Side-chain swaps in a nanobody designed against bacterial glutathione S-transferase

The target is a bacterial glutathione S-transferase, with the sequence: MHKLTLTYFDFPGGRGEASRLALHIAGVDWTDNRVKRDDWTALKPTTPFGGLPTLEVQGQGVLSQSNAILSYIGRQYGLMPFDPFEAARHVAVMNAVEELRAQANATGRKDEEKKRAAREAFAAGYFARWTGHLTRQIRGPFIGGDELSVADLKVYVAMHSYREGVYDHIPANVLDPFPAIASLMQDVEVYPGVAEWRG

The starting nanobody, numbered sequentially along its chain, is: QVQLQESGGGLVQAGGSLRLSCAASGSTSDINYMGWYRQAPGKEREFVAGIFRRGRTSYADSVKGRFTISRDNDTVYLQMNSLKPEDTAVYYCAALVLDIRRGGGPKPYWGQGTQVTVSS

Predicted structure:
Amino acid sequence: MHKLTLTYFDFPGGRGEASRLALHIAGVDWTDNRVKRDDWTALKPTTPFGGLPTLEVQGQGVLSQSNAILSYIGRQYGLMPFDPFEAARHVAVMNAVEELRAQANATGRKDEEKKRAAREAFAAGYFARWTGHLTRQIRGPFIGGDELSVADLKVYVAMHSYREGVYDHIPANVLDPFPAIASLMQDVEVYPGVAEWRG
Amino acid sequence: QVQLQESGGGLVQAGGSLRLSCAASGSTSDINYMGWYRQAPGKEREFVAGIFRRGRTSYADSVKGRFTISRDNDTVYLQMNSLKPEDTAVYYCAALVLDIRRGGGPKPYWGQGTQVTVSS
């Protein structure tokens, strides 16, 4: 059994949370290493690509890039389809989540008046189209069918942030027009161990 | 390969107590997590309390301080004190088991549920 250390900032959500959740429900021996923002400047040069999260795998080294970390966890602990094409389809979903995050974050790098306009346009445009695309990828109840994967966890964490109102000027009910997403989130939420982690 | 049997449900007046039990049988050696969930009529199933193999526990905010989860081998218990009418629901036991032999991920198992009714 490999010793695992996941390093990320000390807040719920973000690009490290799906990996925390995946390790948690897999029941493996791992360390949740949470770093403060003040300590990040000194840590940054030690990371493979200058960013977090990272996953240290004892005896093998340090992985970076949240989707690479998720893919490793998924393959190692059975939270990823075995079939290569289906696994790639799940990776595509995880990449789409990262693109959504980048688009949402770009709206926040403006003065308050422009931020509001950009976020309202994002919610009505890009977000709605992206969510429509995601809906077509869900075979039900999860993305790949009956079995939960790391892609479901990544979608869940990302969509949960919208329901919590993390983005100013994007309403917490922005997902209401997309019942398939609500169903996916509920199925992930009641998957044993998941709600316990967020609590 | 795992069966879960809940017991201990019933009718109780508000302010009363109940103790739920969930016995796991079958291939139980790889159970990582056992937990309690509940579903009231017309509502979605929600988390109540959980316990991991290493003893870590967690509780939904709505039951903190009133409910206590514990585990003795393959049996998990939920002590429910200071019961309220809003605790009325079917309570389900759940378990997560690692499927090591097939290289698969955690597999969830659910019990049949036990009714808890709290009268005002």

Every structure described here, and every gain, loss or lack of change in binding, is a computed estimate rather than a measurement.

Candidate 1 applies R54K+A94M+G104Y+P108F to the starting design, which is the current lead. In the nanobody, CDR2 Arg54 forms a salt bridge with target Asp29. In CDR3, Ala94 rests on target Pro192, Gly104 grazes target Tyr77 and Gly78, and Pro108 lies against target Tyr191 and Pro192. The set is predicted to impair binding and is dropped. No reliable pose emerges, though the larger CDR3 side chains may crowd the interface.

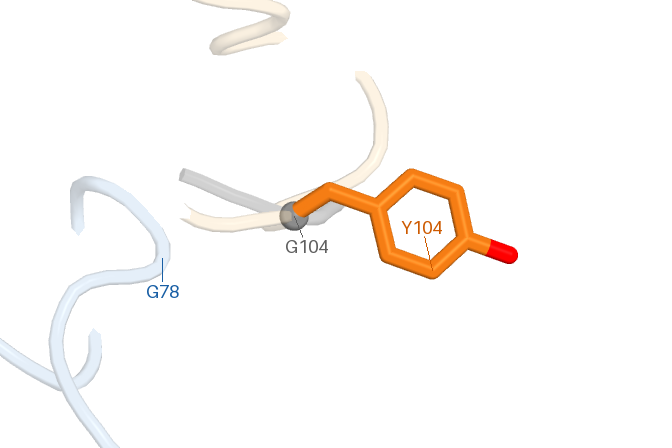
G104Y overlaid near target Gly78, with the old side chain gray, the new one orange and target residues blue. Each close-up shows one of several predicted models, with close polar atoms joined by dashes; the text counts only contacts that most of the models share.

Candidate 2 carries F52L+R56H+T57L+L98I. Phe52 sits against target His24 and Glu196, Arg56 pairs with the charge of that glutamate, Thr57 has no lasting contact, and Leu98 brushes target Ala26. Computed binding goes down. The pose is uncertain, but losing both an aromatic ring and a positive charge beside target Glu196 is a plausible cost.

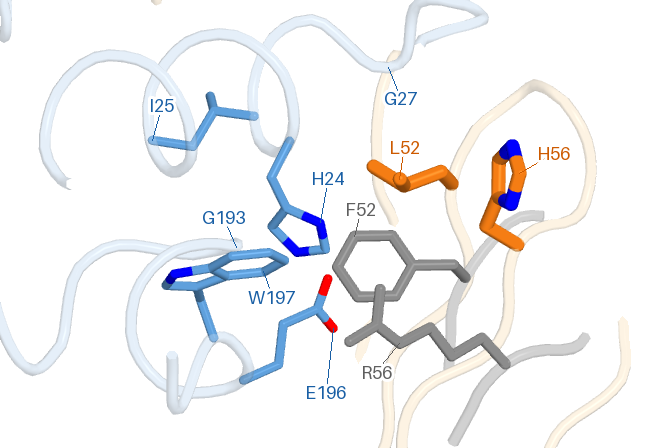
F52L and R56H with target His24, Ile25, Gly27, Gly193, Glu196 and Trp197.

Candidate 3 makes the single swap N32E in CDR1, where Asn32 lightly touches target Ala26 and Gly27. It is expected to hurt, and the complex cannot be placed with confidence. Glutamate may be a poor partner for backbone carbonyls, to which it cannot donate a hydrogen bond.

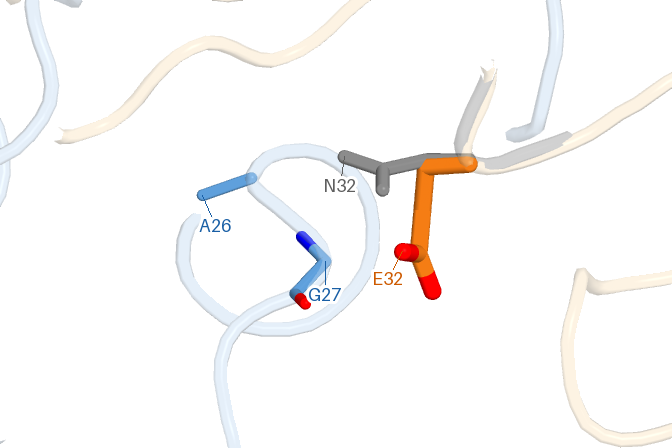
N32E overlaid beside target Ala26 and Gly27.

Candidate 4 combines Y33L+F52Y+S58G+L96V. Tyr33 covers target Pro192 and Gly193, Phe52 meets target His24 and Glu196, Ser58 hydrogen-bonds to the backbone of that glutamate, and Leu96 leans on target Tyr191 and Pro192. The combination is predicted to impair binding, with no dependable pose. Shorter side chains at 33, 58 and 96 may leave gaps.

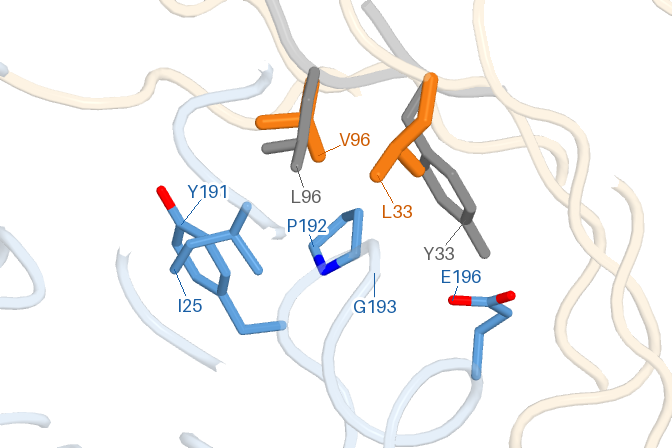
L96V and Y33L overlaid near target Ile25, Tyr191, Pro192, Gly193 and Glu196.

Candidate 5 tests P106A alone. CDR3 Pro106 rests on target Leu79, and its backbone hydrogen-bonds to target Tyr191. Computed binding goes down, and the pose is unresolved. In this version of the loop, the proline ring may supply useful packing or stiffness.

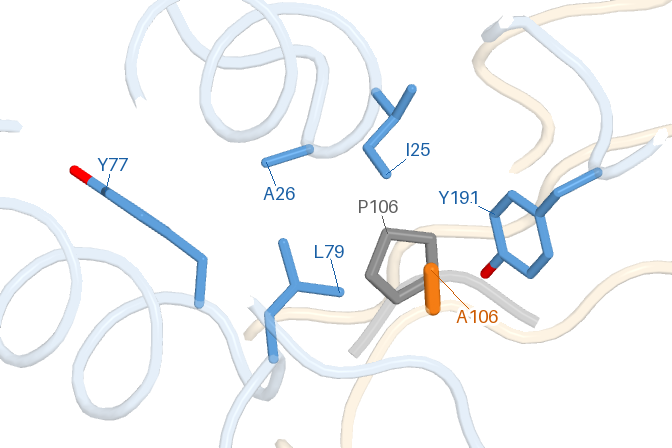
P106A overlaid near target Ile25, Ala26, Tyr77, Leu79 and Tyr191.

Candidate 6 introduces Y33W+S58D+L96I+G105I. Tyr33 and Leu96 both touch target Pro192, Ser58 bonds to target Glu196, and Gly105 shares a backbone hydrogen bond with target Gly78. These swaps are expected to hurt, and they yield no trustworthy pose. Aspartate could repel the target glutamate, and isoleucine could strain a loop conformation that glycine permits.

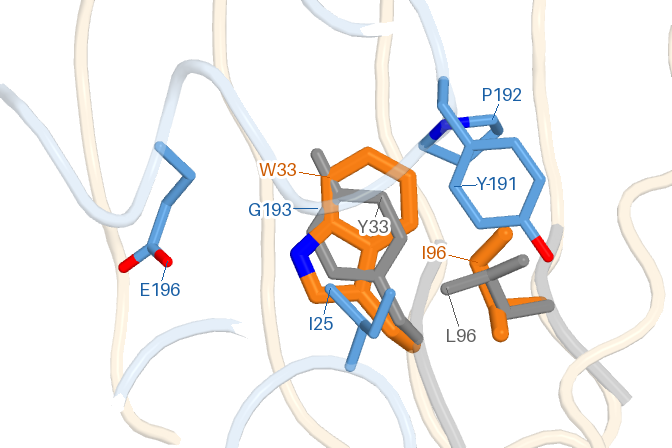
L96I and Y33W overlaid near target Ile25, Tyr191, Pro192, Gly193 and Glu196.

Candidate 7 is F52I+R53S+S58R+P106G. Phe52 and Ser58 both contact target Glu196, Arg53 has no regular partner, and Pro106 touches target Leu79 and Tyr191. Computed binding goes down. Without a credible pose, the loss cannot be assigned to the removal of either ring or to the other swaps.

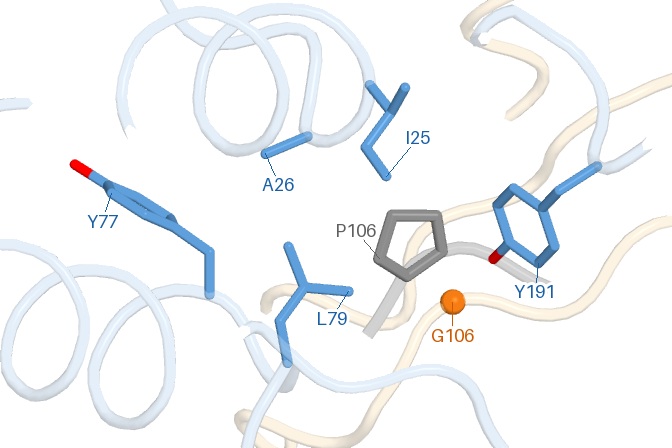
P106G overlaid near target Ile25, Ala26, Tyr77, Leu79 and Tyr191.

Candidate 8 makes only P108G, removing the CDR3 ring that lies against target Tyr191 and Pro192. This is predicted to impair binding. The pose is unclear, but glycine probably gives up packing and loosens the loop with nothing here to compensate.

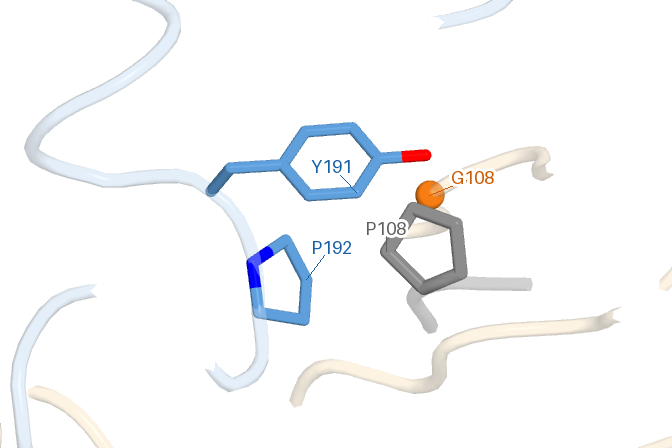
P108G beside target Tyr191 and Pro192.

Candidate 9 carries Y33N+G105S+K107L+P108N. Tyr33 and Pro108 both lie on target Pro192, Gly105 bonds to target Gly78, and Lys107 skims target Glu147 and Tyr191. The set is expected to hurt, so the starting design remains the current lead. No firm pose results, although small polar side chains seem poor replacements for rings on a nonpolar patch.

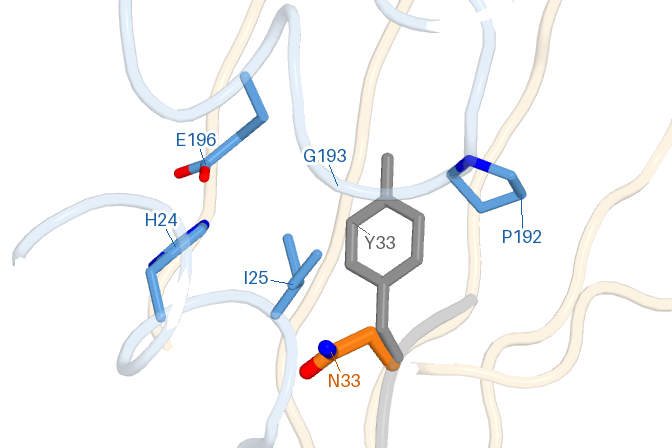
Y33N overlaid near target His24, Ile25, Pro192, Gly193 and Glu196.

Candidate 10 makes the single swap R54N, replacing the CDR2 arginine that forms the salt bridge with target Asp29. It is predicted to improve binding and becomes the current lead. Asn54 hydrogen-bonds to that aspartate and to the backbone of target Gly27, against which it also nestles. Elsewhere, Asn32 gains a bond to the backbone of target Ile25, Ile100 reaches target Tyr77, and Pro106 reaches target Leu148, while framework Glu44 and Arg45 release target Gln186. The short amide probably lets the nanobody settle closer to this target loop, outweighing the lost charge pair.

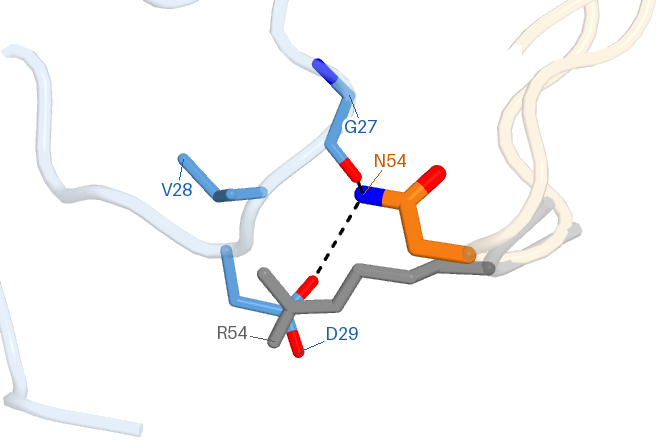
R54N with target Gly27, Val28 and Asp29, the old binder overlaid on the new pose.

Candidate 11 adds R101G to the current lead, at a CDR3 position with no persistent target contact. Computed binding goes down, and the swap is discarded. Gly101 has no steady partner either, so contacts do not explain the result.

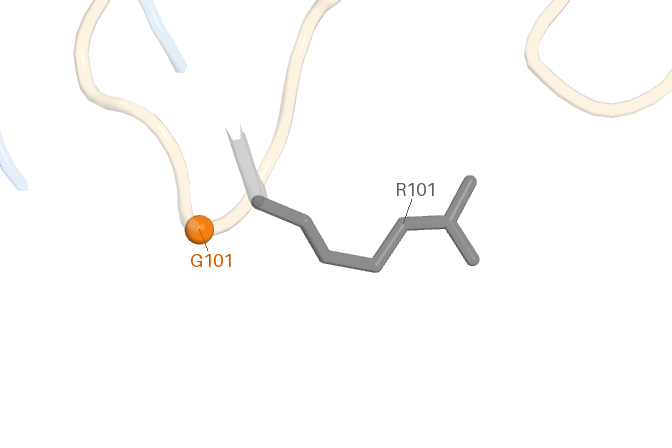
R101G, with no target residue close enough to be drawn.

Candidate 12 tests Y33E, where CDR1 Tyr33 now spans target Pro192, Gly193 and Glu196. The swap is expected to hurt greatly and leaves no reliable pose. It removes a broad ring and puts a negative charge near the target glutamate, and both probably contribute.

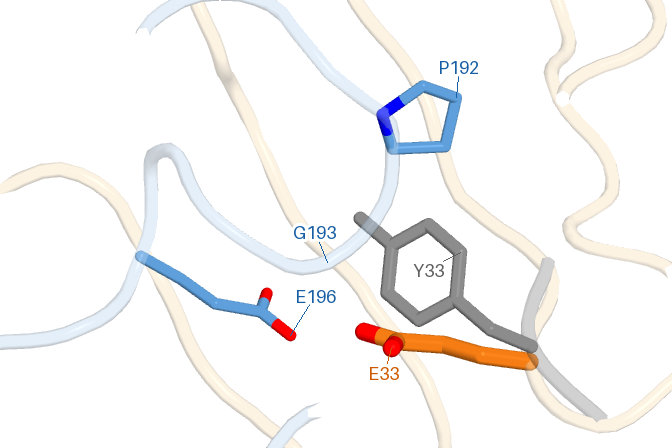
Y33E overlaid near target Pro192, Gly193 and Glu196.

Candidate 13 combines R53K+L96Y+L98H+G105D. Arg53 grazes target Gly27, Leu96 and Leu98 rest on target Tyr191 and Ala26 respectively, and the Gly105 backbone bonds to target Glu147. Computed binding goes down sharply, and the pose is uncertain. The new rings may fit the leucine sites poorly, and aspartate may repel target Glu147.

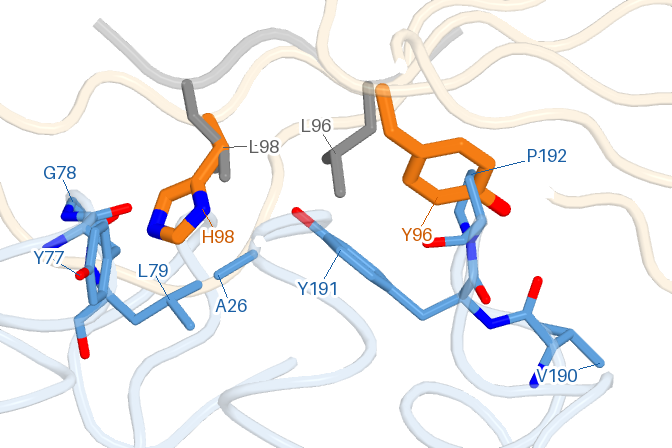
L98H and L96Y overlaid near target Ala26, Tyr77, Gly78, Leu79, Val190, Tyr191 and Pro192.

Candidate 14 tries P108G with Asn54 in place. Pro108 still lies against target Tyr191 and Pro192. The swap is predicted to impair binding severely. No dependable pose appears, and uncompensated loss of the ring is again a plausible cause.

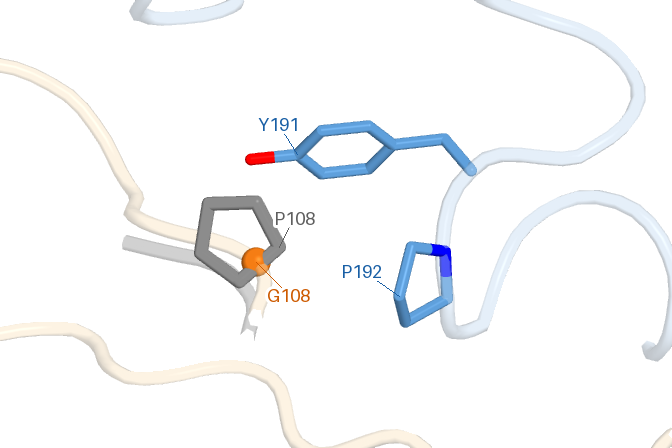
P108G in the Asn54 design, beside target Tyr191 and Pro192.

Candidate 15 applies D99N+R102Y+P106A+P108G, all in CDR3. Asp99 and Arg102 have no lasting contacts, Pro106 touches target Leu79, Leu148 and Tyr191, and Pro108 touches target Tyr191 and Pro192. Computed binding goes up by a large margin, making this the current lead. Ala106 forms a backbone-to-backbone hydrogen bond with target Leu148 and keeps the bond to target Tyr191, which the Gly108 backbone now also engages. Gly104 and Gly105 pair with the backbones of target Met80 and Gly78, and Leu98 gains target Leu79, while Ser58 loses its packing against target Glu196. Asn99 and Tyr102 only brush target Gly78 and Phe82, respectively.

Unlike proline, alanine and glycine have a backbone NH and more freedom, so the loop probably rearranges to trade ring packing for hydrogen bonds. Each proline swap was unfavorable when tried alone, however, and the gain can be credited only to the combination.

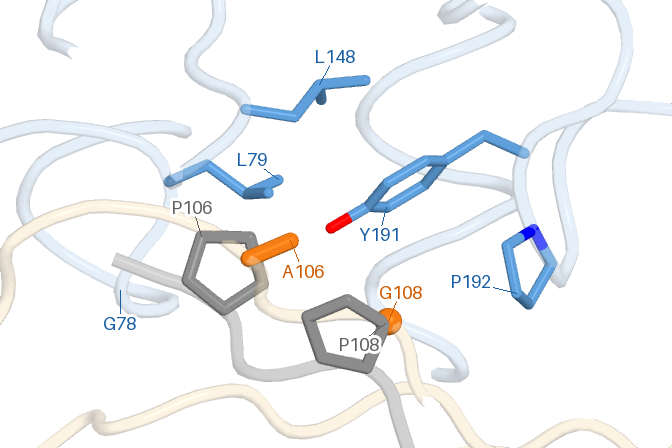
P106A and P108G with target Gly78, Leu79, Leu148, Tyr191 and Pro192.

Candidate 15 is the best design overall. It carries R54N+D99N+R102Y+P106A+P108G and is predicted to bind far better than the starting design, with moderate confidence in its modelled interface.

Its sequence is: QVQLQESGGGLVQAGGSLRLSCAASGSTSDINYMGWYRQAPGKEREFVAGIFRNGRTSYADSVKGRFTISRDNDTVYLQMNSLKPEDTAVYYCAALVLNIRYGGGAKGYWGQGTQVTVSS

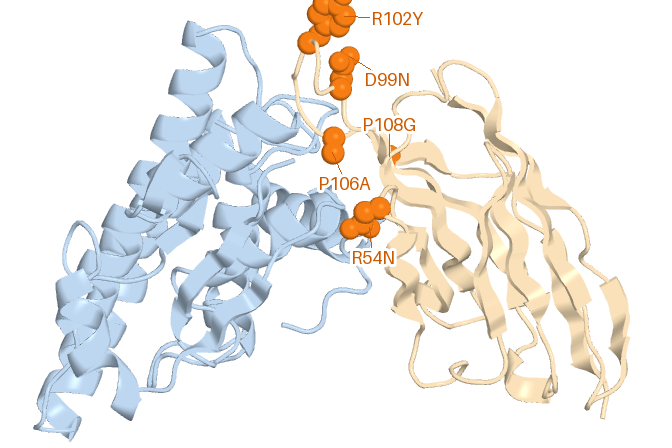
The final complex, with the target pale blue, the nanobody pale orange and the side chains that differ from the start as orange spheres.

The predictions favor a binder that covers the target's nonpolar spots and hydrogen-bonds to its exposed loop backbone. Around target Tyr191, Pro192, Gly193 and Glu196, the nanobody uses aromatic Tyr33, Tyr37, Phe47, Phe52 and Trp110, aliphatic Ala94 and Leu96, and the hydroxyl of Ser58. Along the target stretch from His24 to Asp29, it uses hydrogen-bond donors at 32, 53, 54 and 56, with a short amide preferred to arginine at 54. In CDR3, Leu98 and Ile100 provide nonpolar contact and Lys107 pairs with target Glu147. Small residues at 104, 105, 106 and 108 bring the backbone to target Gly78, Met80, Leu148 and Tyr191.

The predictions disfavor glutamate at nanobody positions 32 and 33, glycine at 101, and removing either proline at 106 or 108 in isolation. Replacing Phe52, Leu96 or Gly105 also looks unfavorable, although those positions were changed only alongside others.